An arginine on one of the target's helices distinguishes this site, offering both a positive charge and a long side chain for a binder to lie against. Around it are a tyrosine, a glutamate, several leucines and loops with accessible backbone. The target is a MerR family transcriptional regulator from Actinomycetes, possibly a single domain of it, and the binder is a nanobody (VHH).

Target sequence: MRIGALSRETGVSPRLLRYYEEQGLLTSFREEGGHRRYGQDAPVVVRRIRTLLAAGLPTKVIRDVLPCASGSGEVLDACTLGHLRDRLAALEQQLTEIRTARDSLAALVAATEHAEQTAPLAGAA

Starting nanobody: QVQLVESGGGPVEAGGSLRLSCAASGRTLSNYAMAWFRQAPGKEREFLSVLLWQDDFTSIADSVKGRFTMSRDPAKITVYLQMNGLKPEDTAVYYCAAGRITITWNDDSPSSYSDWGQGTQVTVSS

The predicted pose of the binder on its target:
């Protein structure tokens, strides 16, 4: 199919499709006359790229995992699992850092509230 | 929401250069696209470039390829548009935009970007 047809079928701009090709994520071939053509499975590959981008994977990682994901469009299979687990672990680490910051602030609030509760005794008597 | 503040616009002579800056704040940008658009009087908003924050990937519209480049400074949470070889037809208001990369996101669609700066005027004199 031509790039225009792929764009319409996937909802992805031709510019972004050309970008995917330049990054080695999407394969095309040139017919005589220089026009780009894409195979019948290109819409499935584009949807996989978009799913992985939406999950927050860098394009360099997506390039590494796409050969593993070839086949049916519903299979992000076993070799993608390592990369997905790495992304999940990175998110869990971020959650831990945010929790630590929240806990530190909560401790500061509690200490400040305690100092306020003891301040009125200086005026009592 | 992502708050965006553009700077660096102004008058410039044809053939000259400008660097636009867009400082972002308010959210972590790890799953965001940042983009530059421009709008000349009486025309529709035109896509210029996009940066995918997480992997520092950039892409430039064909109409300005070779003259404009996009980059970032992650320490300042800022994106830049370096504009070289400016022409009178580059005169426009330049906008910085940010949007989450969703399954429906598209790089050149203004509706894919939820957060917009106020715009900065670039005026190129002959």
């Amino acid at each position: 199919m031509r790039i225009g047809a792929l764009s319409r079928e996937t909802g992805v701009s031709p510019r972004l499709l050309r970008y995917y090709e330049e990054q080695g994520l999407l394969t095309s071939f040139r017919e005589e006359g220089g026009h780009r053509r894409y195979g019948q499975d290109a819409p499935v590959v584009v949807r996989r790229i978009r799913t992985l981008l939406a999950a927050g994977l860098p394009t360099k990682v997506i390039r590494d995992v796409l050969p593993c994901a070839s086949g049916s469009g519903e299979v992000l299979d076993a070799c993608t699992l390592g990369h997905l687990r790495d992304r999940l672990a990175a998110l869990e680490q971020q959650l831990t850092e945010i929790r630590t910051a929240r806990d530190s602030l909560a401790a500061l609030v509690a200490a400040t509230e305690h100092a306020e509760q003891t301040a009125p005794l200086a005026g009592a008597a | 929401q992502v708050q965006l503040v553009e700077s660096g616009g102004g008058p410039v002579e044809a053939g000259g250069s400008l660097r636009l800056s867009c400082a972002a704040s308010g959210r972590t940008l790890s799953n965001y696209a940042m983009a530059w658009f421009r709008q000349a009087p009486g025309k529709e908003r035109e896509f210029l470039s996009v940066l995918l924050w997480q992997d520092d990937f950039t892409s430039i519209a064909d109409s300005v390829k070779g003259r404009f480049t996009m980059s970032r400074d992650p320490a300042k949470i800022t994106v830049y548009l370096q504009m070289n070889g400016l022409k009178p037809e580059d005169t426009a208001v330049y906008y910085c935009a940010a949007g989450r990369i969703t399954i429906t996101w598209n790089d050149d669609s203004p509706s894919s970007y939820s957060d917009w700066g106020q715009g900065t005027q670039v005026t190129v004199s002959s």

Every gain, loss or lack of effect described here is computed rather than measured, as is every structure. Residues are numbered sequentially along each chain, not by an antibody scheme.

In the starting model, the nanobody's framework meets that arginine, Arg15, through Phe47 and Ile60. CDR2 covers target Tyr19 and the stretch from Gly56 to Thr59, CDR1 reaches target Ala54 and Gly56, and CDR3 engages target Gly11, Ser13, Leu16 and Arg50. Each design is made from, and compared with, the best one so far, called the incumbent. All changes are in the binder.

## Design 1: position 106

Asn106→Phe, in CDR3, is strongly disfavored by the calculation. The asparagine hydrogen-bonds to the backbone of target Gly11 and Ser13, which a phenyl ring cannot do. The variant has no reliably modelled placement, so a mismatch between the bulky ring and this polar edge is only an inference. The starting nanobody remains the incumbent.

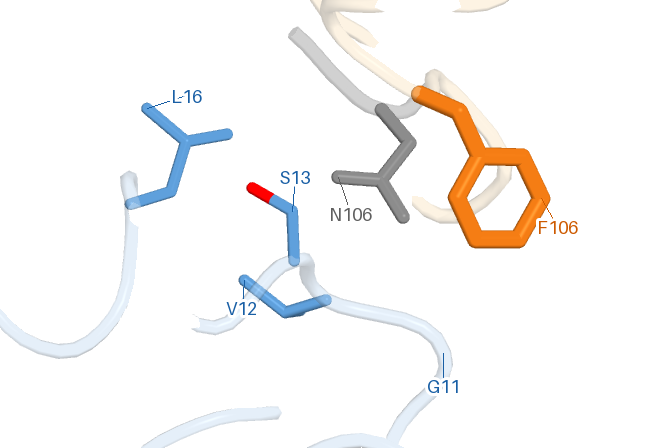
Asn106→Phe, with the old side chain in gray, the new one in orange and target Gly11, Val12, Ser13 and Leu16 in blue. Here and below, any dashes link polar atoms that lie close in one sampled model; the description keeps to bonds found in a majority of the models.

## Design 2: position 57

The calculation favors Phe57→Trp, in CDR2, and this design becomes the incumbent. Both rings rest against target Tyr19, but tryptophan also hydrogen-bonds to target Glu22. The indole seems to suit a patch where an aromatic residue sits beside an acid, even though binder Asp55 gives up its hydrogen bond to the backbone of target Thr59.

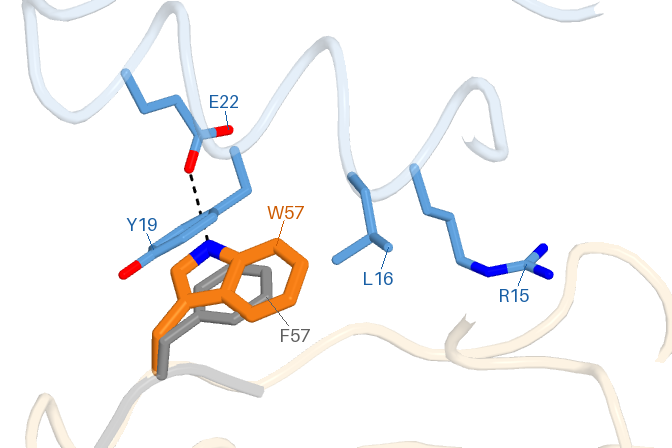
Phe57→Trp beside target Arg15, Leu16, Tyr19 and Glu22, with the old binder laid onto the new pose.

## Design 3: position 108

Asp108→Glu, in CDR3, makes little difference and is not adopted. Either acid forms a salt bridge with target Arg15, so the extra methylene appears to be accommodated. Nearby, binder Asn106 loses its hydrogen bond to the backbone of target Ser13, with no evident net cost.

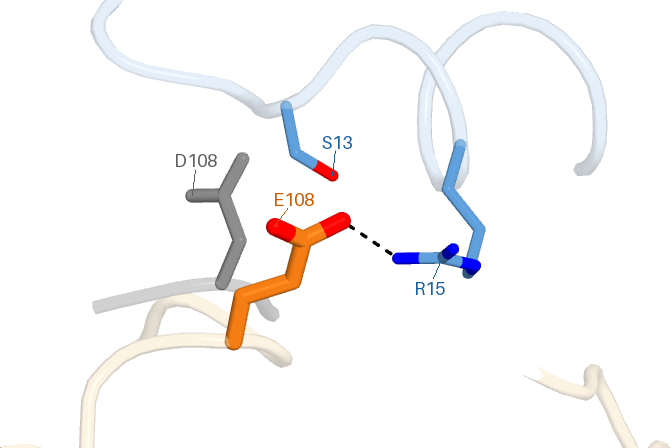
Asp108→Glu with target Ser13 and Arg15.

## Design 4: position 108

Asp108→Gly is disfavored, and the incumbent stands. Without a side chain, the position loses its salt bridge and only grazes target Arg15. Set beside the neutral result for glutamate, this suggests that the negative charge matters more than its exact reach, although glycine may also loosen the loop.

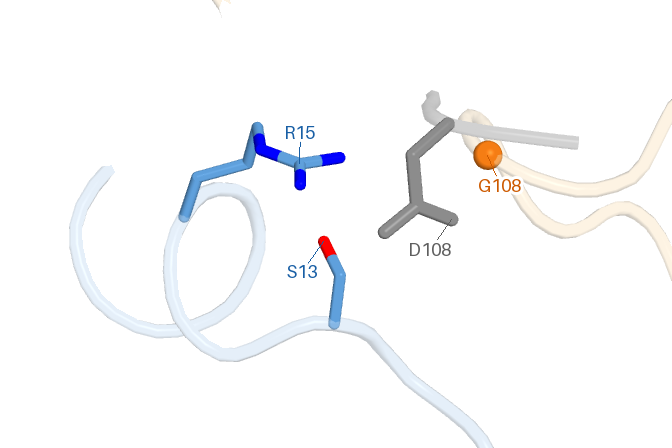
Asp108→Gly with target Ser13 and Arg15.

## Design 5: positions 105 and 108

Trp105→Phe + Asp108→Glu is favored by the calculation, and both CDR3 changes pass into the new incumbent. Like the tryptophan, Phe105 lies against target Leu16 and hydrogen-bonds through its backbone to target Arg50, while Glu108 keeps the salt bridge with target Arg15.

The differences appear elsewhere. Binder Gln54 gains a hydrogen bond to the backbone of target Thr59, and binder Asp55 settles against target Tyr19 and Gln23, whereas binder Asn106 loses its bonds to the backbone of target Gly11 and Ser13. Since Asp108→Glu alone is neutral, the smaller ring is the likely source of the gain, alone or together with the glutamate, perhaps by letting CDR2 sit closer.

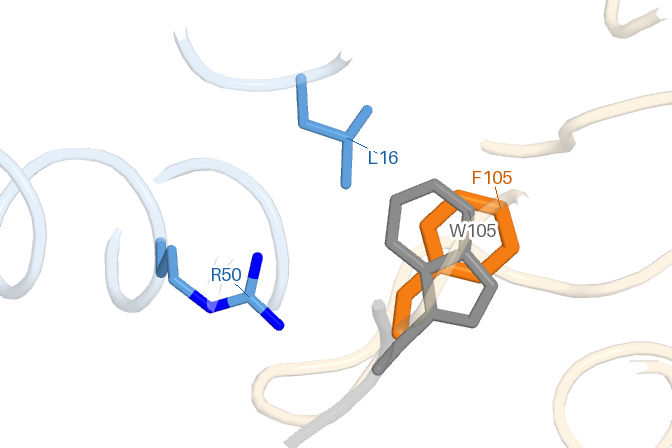
Trp105→Phe with target Leu16 and Arg50.

## Design 6: position 57

Trp57→Pro is heavily disfavored. In the incumbent, the indole lies against target Arg15, Tyr19 and Glu22 and hydrogen-bonds to the glutamate. Proline offers neither a broad face nor a donor, and it constrains the backbone. Any of these could matter, but the variant's pose is too uncertain to say which.

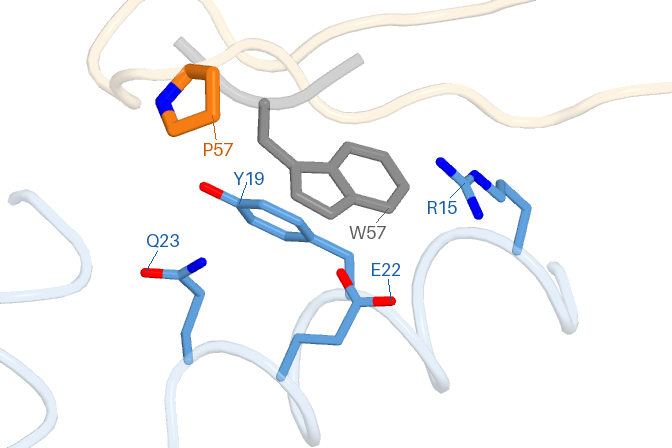
Trp57→Pro with target Arg15, Tyr19, Glu22 and Gln23.

## Design 7: position 102

The calculation strongly disfavors Thr102→Tyr, in CDR3. Threonine and tyrosine alike make only glancing contact with target Arg50 and Ala54, so the contacts do not explain the result. An effect on the loop's own shape is possible. Thr102 is retained.

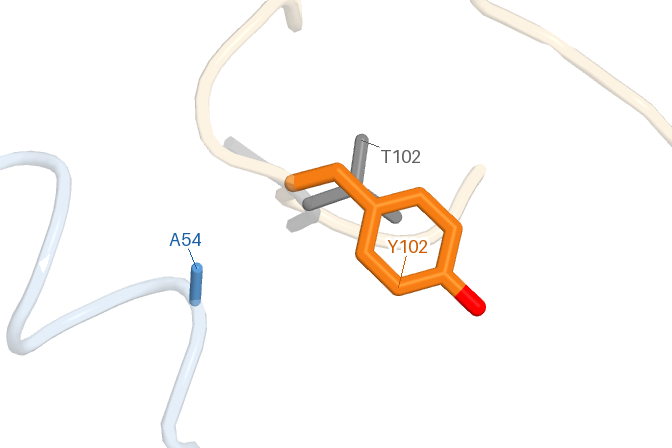
Thr102→Tyr near target Ala54.

## Design 8: position 103

Ile103→Asp, in CDR3, is neither favored nor disfavored, and isoleucine stays. Side-chain packing against target Ala54 disappears, but the hydrogen bond from the binder's backbone to target Arg50 persists. That so different a residue is tolerated suggests that this position works mainly through its main chain.

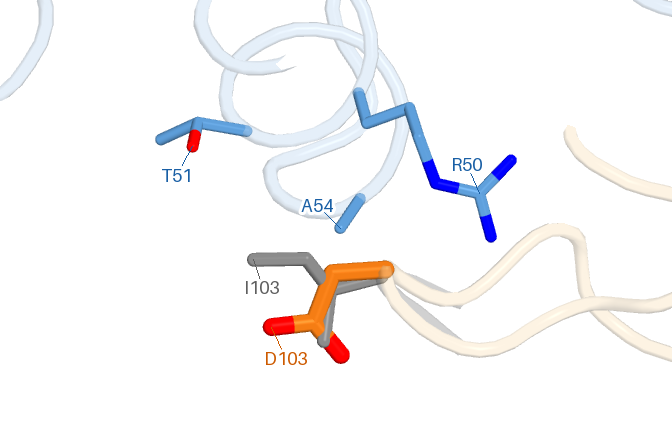
Ile103→Asp with target Arg50, Thr51 and Ala54.

## Design 9: position 59

Ser59→Tyr, in CDR2, is disfavored by a wide margin. The serine both touches target Arg15 and hydrogen-bonds to it, whereas tyrosine keeps only the packing. Binder Phe47 also loses its packing against Arg15, as does binder Trp57 against target Arg15 and Glu22. The large ring appears to crowd a closely fitted group of residues.

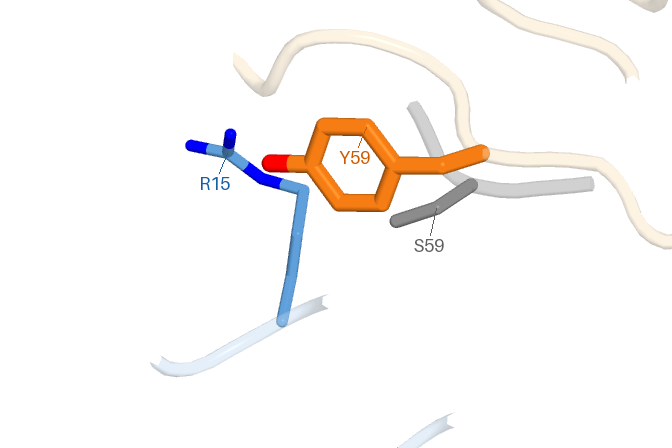
Ser59→Tyr beside target Arg15.

## Design 10: position 57

With Trp57→Val, the design is strongly disfavored, and no dependable arrangement of the complex emerges. Valine is hydrophobic, but it is probably too short to span target Arg15, Tyr19 and Glu22 as the indole does, and its side chain cannot hydrogen-bond to the glutamate.

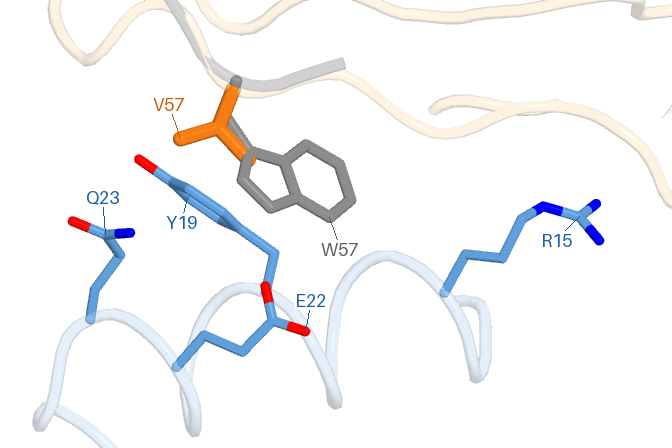
Trp57→Val with target Arg15, Tyr19, Glu22 and Gln23.

## Design 11: position 57

Trp57→Phe, a return to the starting residue, is disfavored, though less severely than proline or valine. The phenyl ring still lies against target Tyr19 and Glu22, but the hydrogen bond to Glu22 and the packing against target Arg15 are gone. An aromatic face seems to supply part of what this patch needs, with the indole's size and NH group adding more. Trp57 is kept.

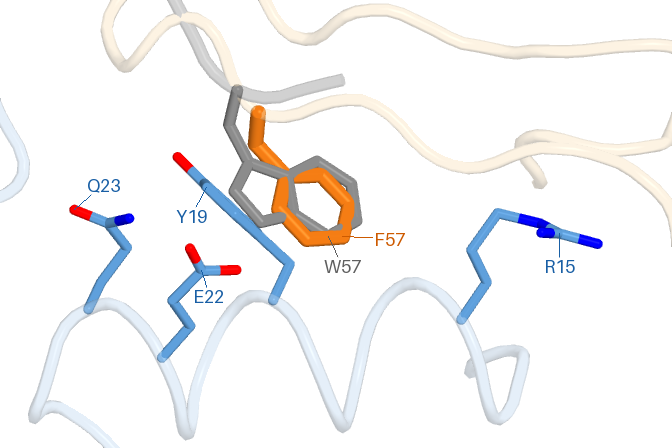
Trp57→Phe with target Arg15, Tyr19, Glu22 and Gln23.

## Design 12: position 55

The calculation heavily disfavors Asp55→Phe, in CDR2. The aspartate fits among target Tyr19, Gln23 and Thr59, hydrogen-bonding to the tyrosine and the threonine. The variant cannot be placed with confidence, plausibly because a large nonpolar ring removes those bonds and overfills a polar niche.

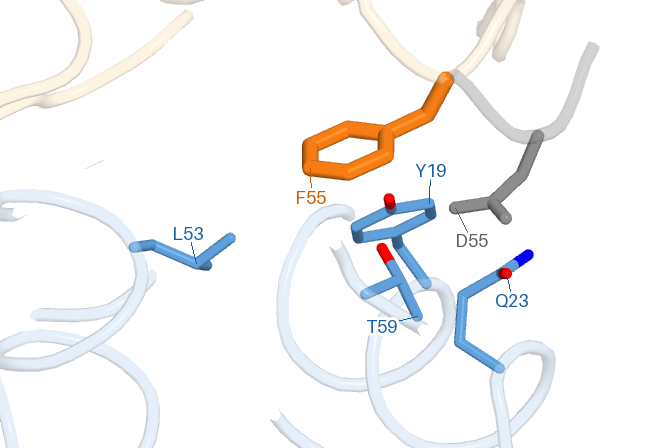
Asp55→Phe with target Tyr19, Gln23, Leu53 and Thr59.

## Design 13: position 57

Trp57→Glu is strongly disfavored and leaves the binding geometry unresolved. An acid might in principle pair with target Arg15, but it gives up the ring that covers target Tyr19. It would also put a negative charge near target Glu22, where tryptophan donates a hydrogen bond, so repulsion may add to the loss of packing.

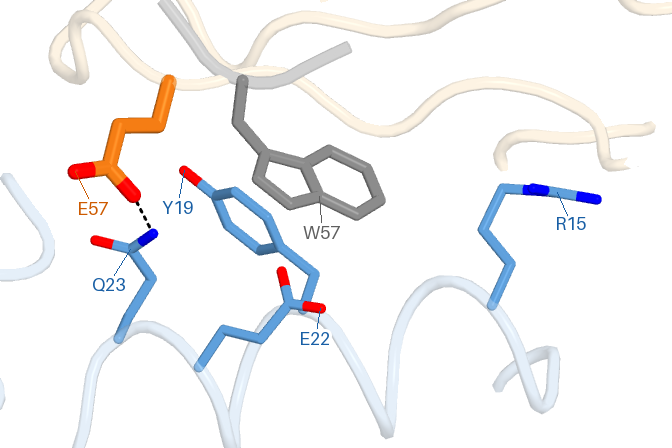
Trp57→Glu with target Arg15, Tyr19, Glu22 and Gln23.

## Design 14: position 59

For Ser59→Gln, the calculation is sharply unfavorable. Glutamine stays in contact with target Arg15 but does not reproduce serine's hydrogen bond, although its amide is capable of one. Polarity alone is apparently insufficient, and the accepting oxygen may need to sit close to the binder's backbone.

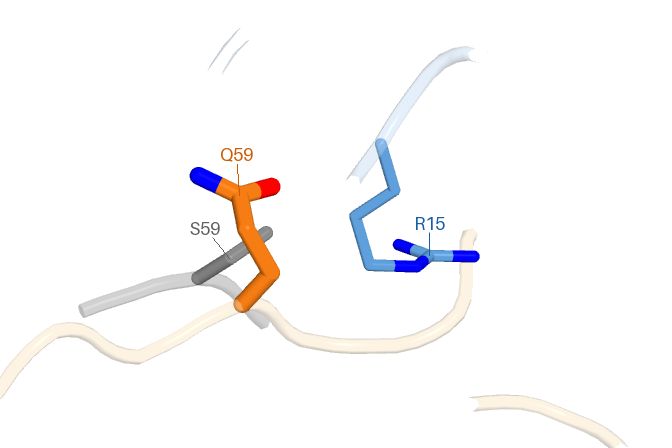
Ser59→Gln beside target Arg15.

## Design 15: position 59

Ser59→Ile is strongly disfavored, with no trustworthy model of the complex. Isoleucine puts a branched hydrocarbon in place of the hydroxyl that bonds to target Arg15. Tyrosine, glutamine and isoleucine differ in chemistry but are all larger than serine, which points to a need for a small hydrogen-bonding residue. Ser59 stays.

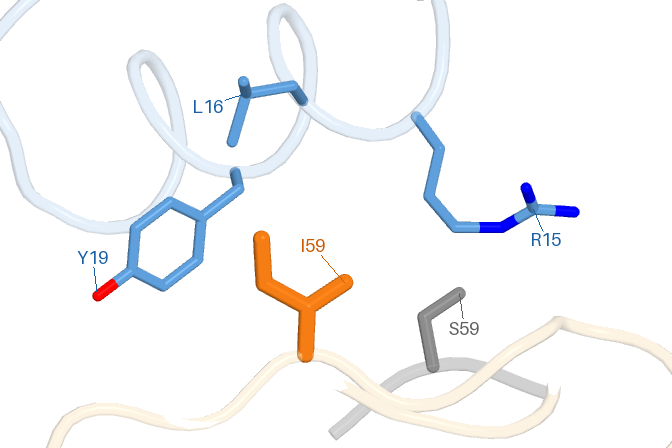
Ser59→Ile with target Arg15, Leu16 and Tyr19.

## Design 16: position 101

Ile101→Leu, in CDR3, is favored by the calculation and joins the incumbent. Both isomers only brush target Leu53 and Ala54, so the contacts leave the gain unexplained. Moving the branch point away from the backbone might ease the loop's conformation, but that is conjecture.

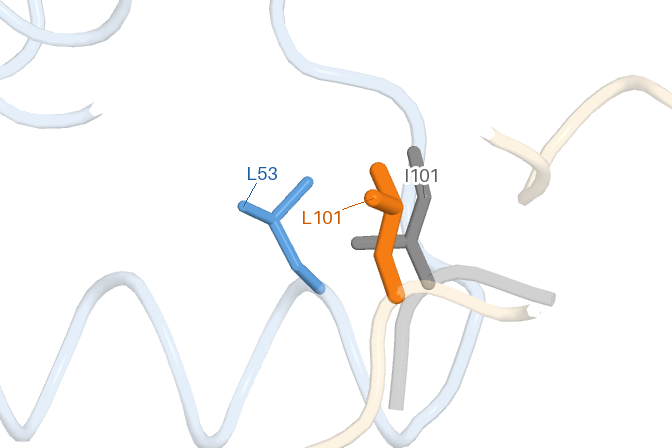
Ile101→Leu near target Leu53.

## Design 17: positions 103 and 107

Ile103→Leu + Asp107→Tyr, both in CDR3, is strongly disfavored, and neither change is kept. In the incumbent, the backbone of Ile103 hydrogen-bonds to target Arg50. Asp107 hydrogen-bonds to target Ser13, forms a salt bridge with target Arg15, and lies against that arginine and target Leu16.

The variant yields no credible pose for comparison. Loss of the well-connected acid is a plausible cause, particularly as position 103 tolerates aspartate in Design 8, but neither change is tested alone and the effect cannot be assigned.

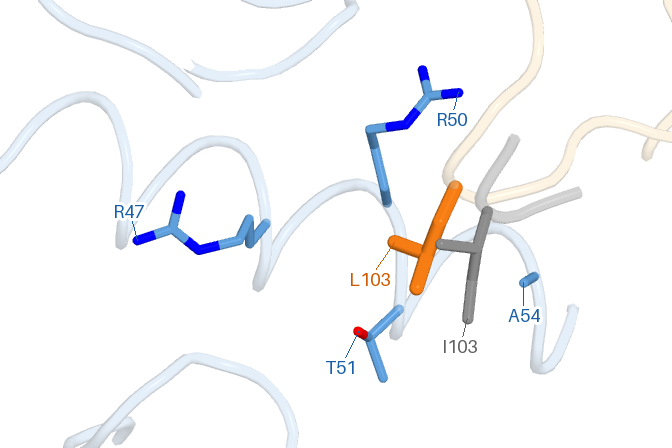
Ile103→Leu with target Arg47, Arg50, Thr51 and Ala54, the variant being laid onto the earlier design's pose.

## The resulting nanobody

The best design overall is Design 16, which carries Phe57→Trp + Ile101→Leu + Trp105→Phe + Asp108→Glu. The calculation strongly favors it over the starting nanobody, and its interface is predicted with moderate confidence.

Final sequence: QVQLVESGGGPVEAGGSLRLSCAASGRTLSNYAMAWFRQAPGKEREFLSVLLWQDDWTSIADSVKGRFTMSRDPAKITVYLQMNGLKPEDTAVYYCAAGRLTITFNDESPSSYSDWGQGTQVTVSS

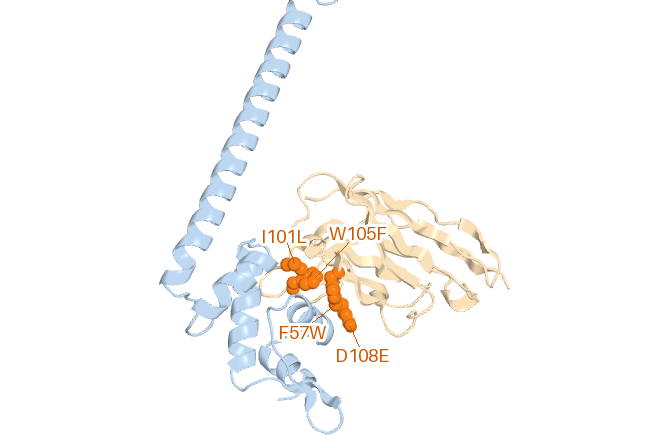
The whole final complex, with the target in pale blue, the binder in pale orange and the side chains that differ from the start as orange spheres.

## What the target asks of a binder

The predictions favor a binder that surrounds target Arg15. In this nanobody, Phe47 and Trp57 provide packing, Ser59 and the backbone of Ile60 provide hydrogen bonds, and Asp107 and Glu108 provide opposite charge. Serine is preferred at position 59, while either acid serves at 108. Along the same target helix, Tyr19 and Glu22 are best matched by tryptophan at binder position 57, a broad ring that also donates a hydrogen bond. A compact polar residue, binder Asp55, links target Tyr19 and Thr59.

In CDR3, the predictions favor phenylalanine over tryptophan at 105, against target Leu16, at least alongside Glu108. The binder's backbone at 103 and 105 holds target Arg50, and leucine is preferred to isoleucine at 101 despite its slight contact. The changes to avoid are non-aromatic residues at 57, larger side chains at 59, loss of the acid at 108 and possibly at 107, and bulky rings in place of the small polar residues at 55, 102 and 106.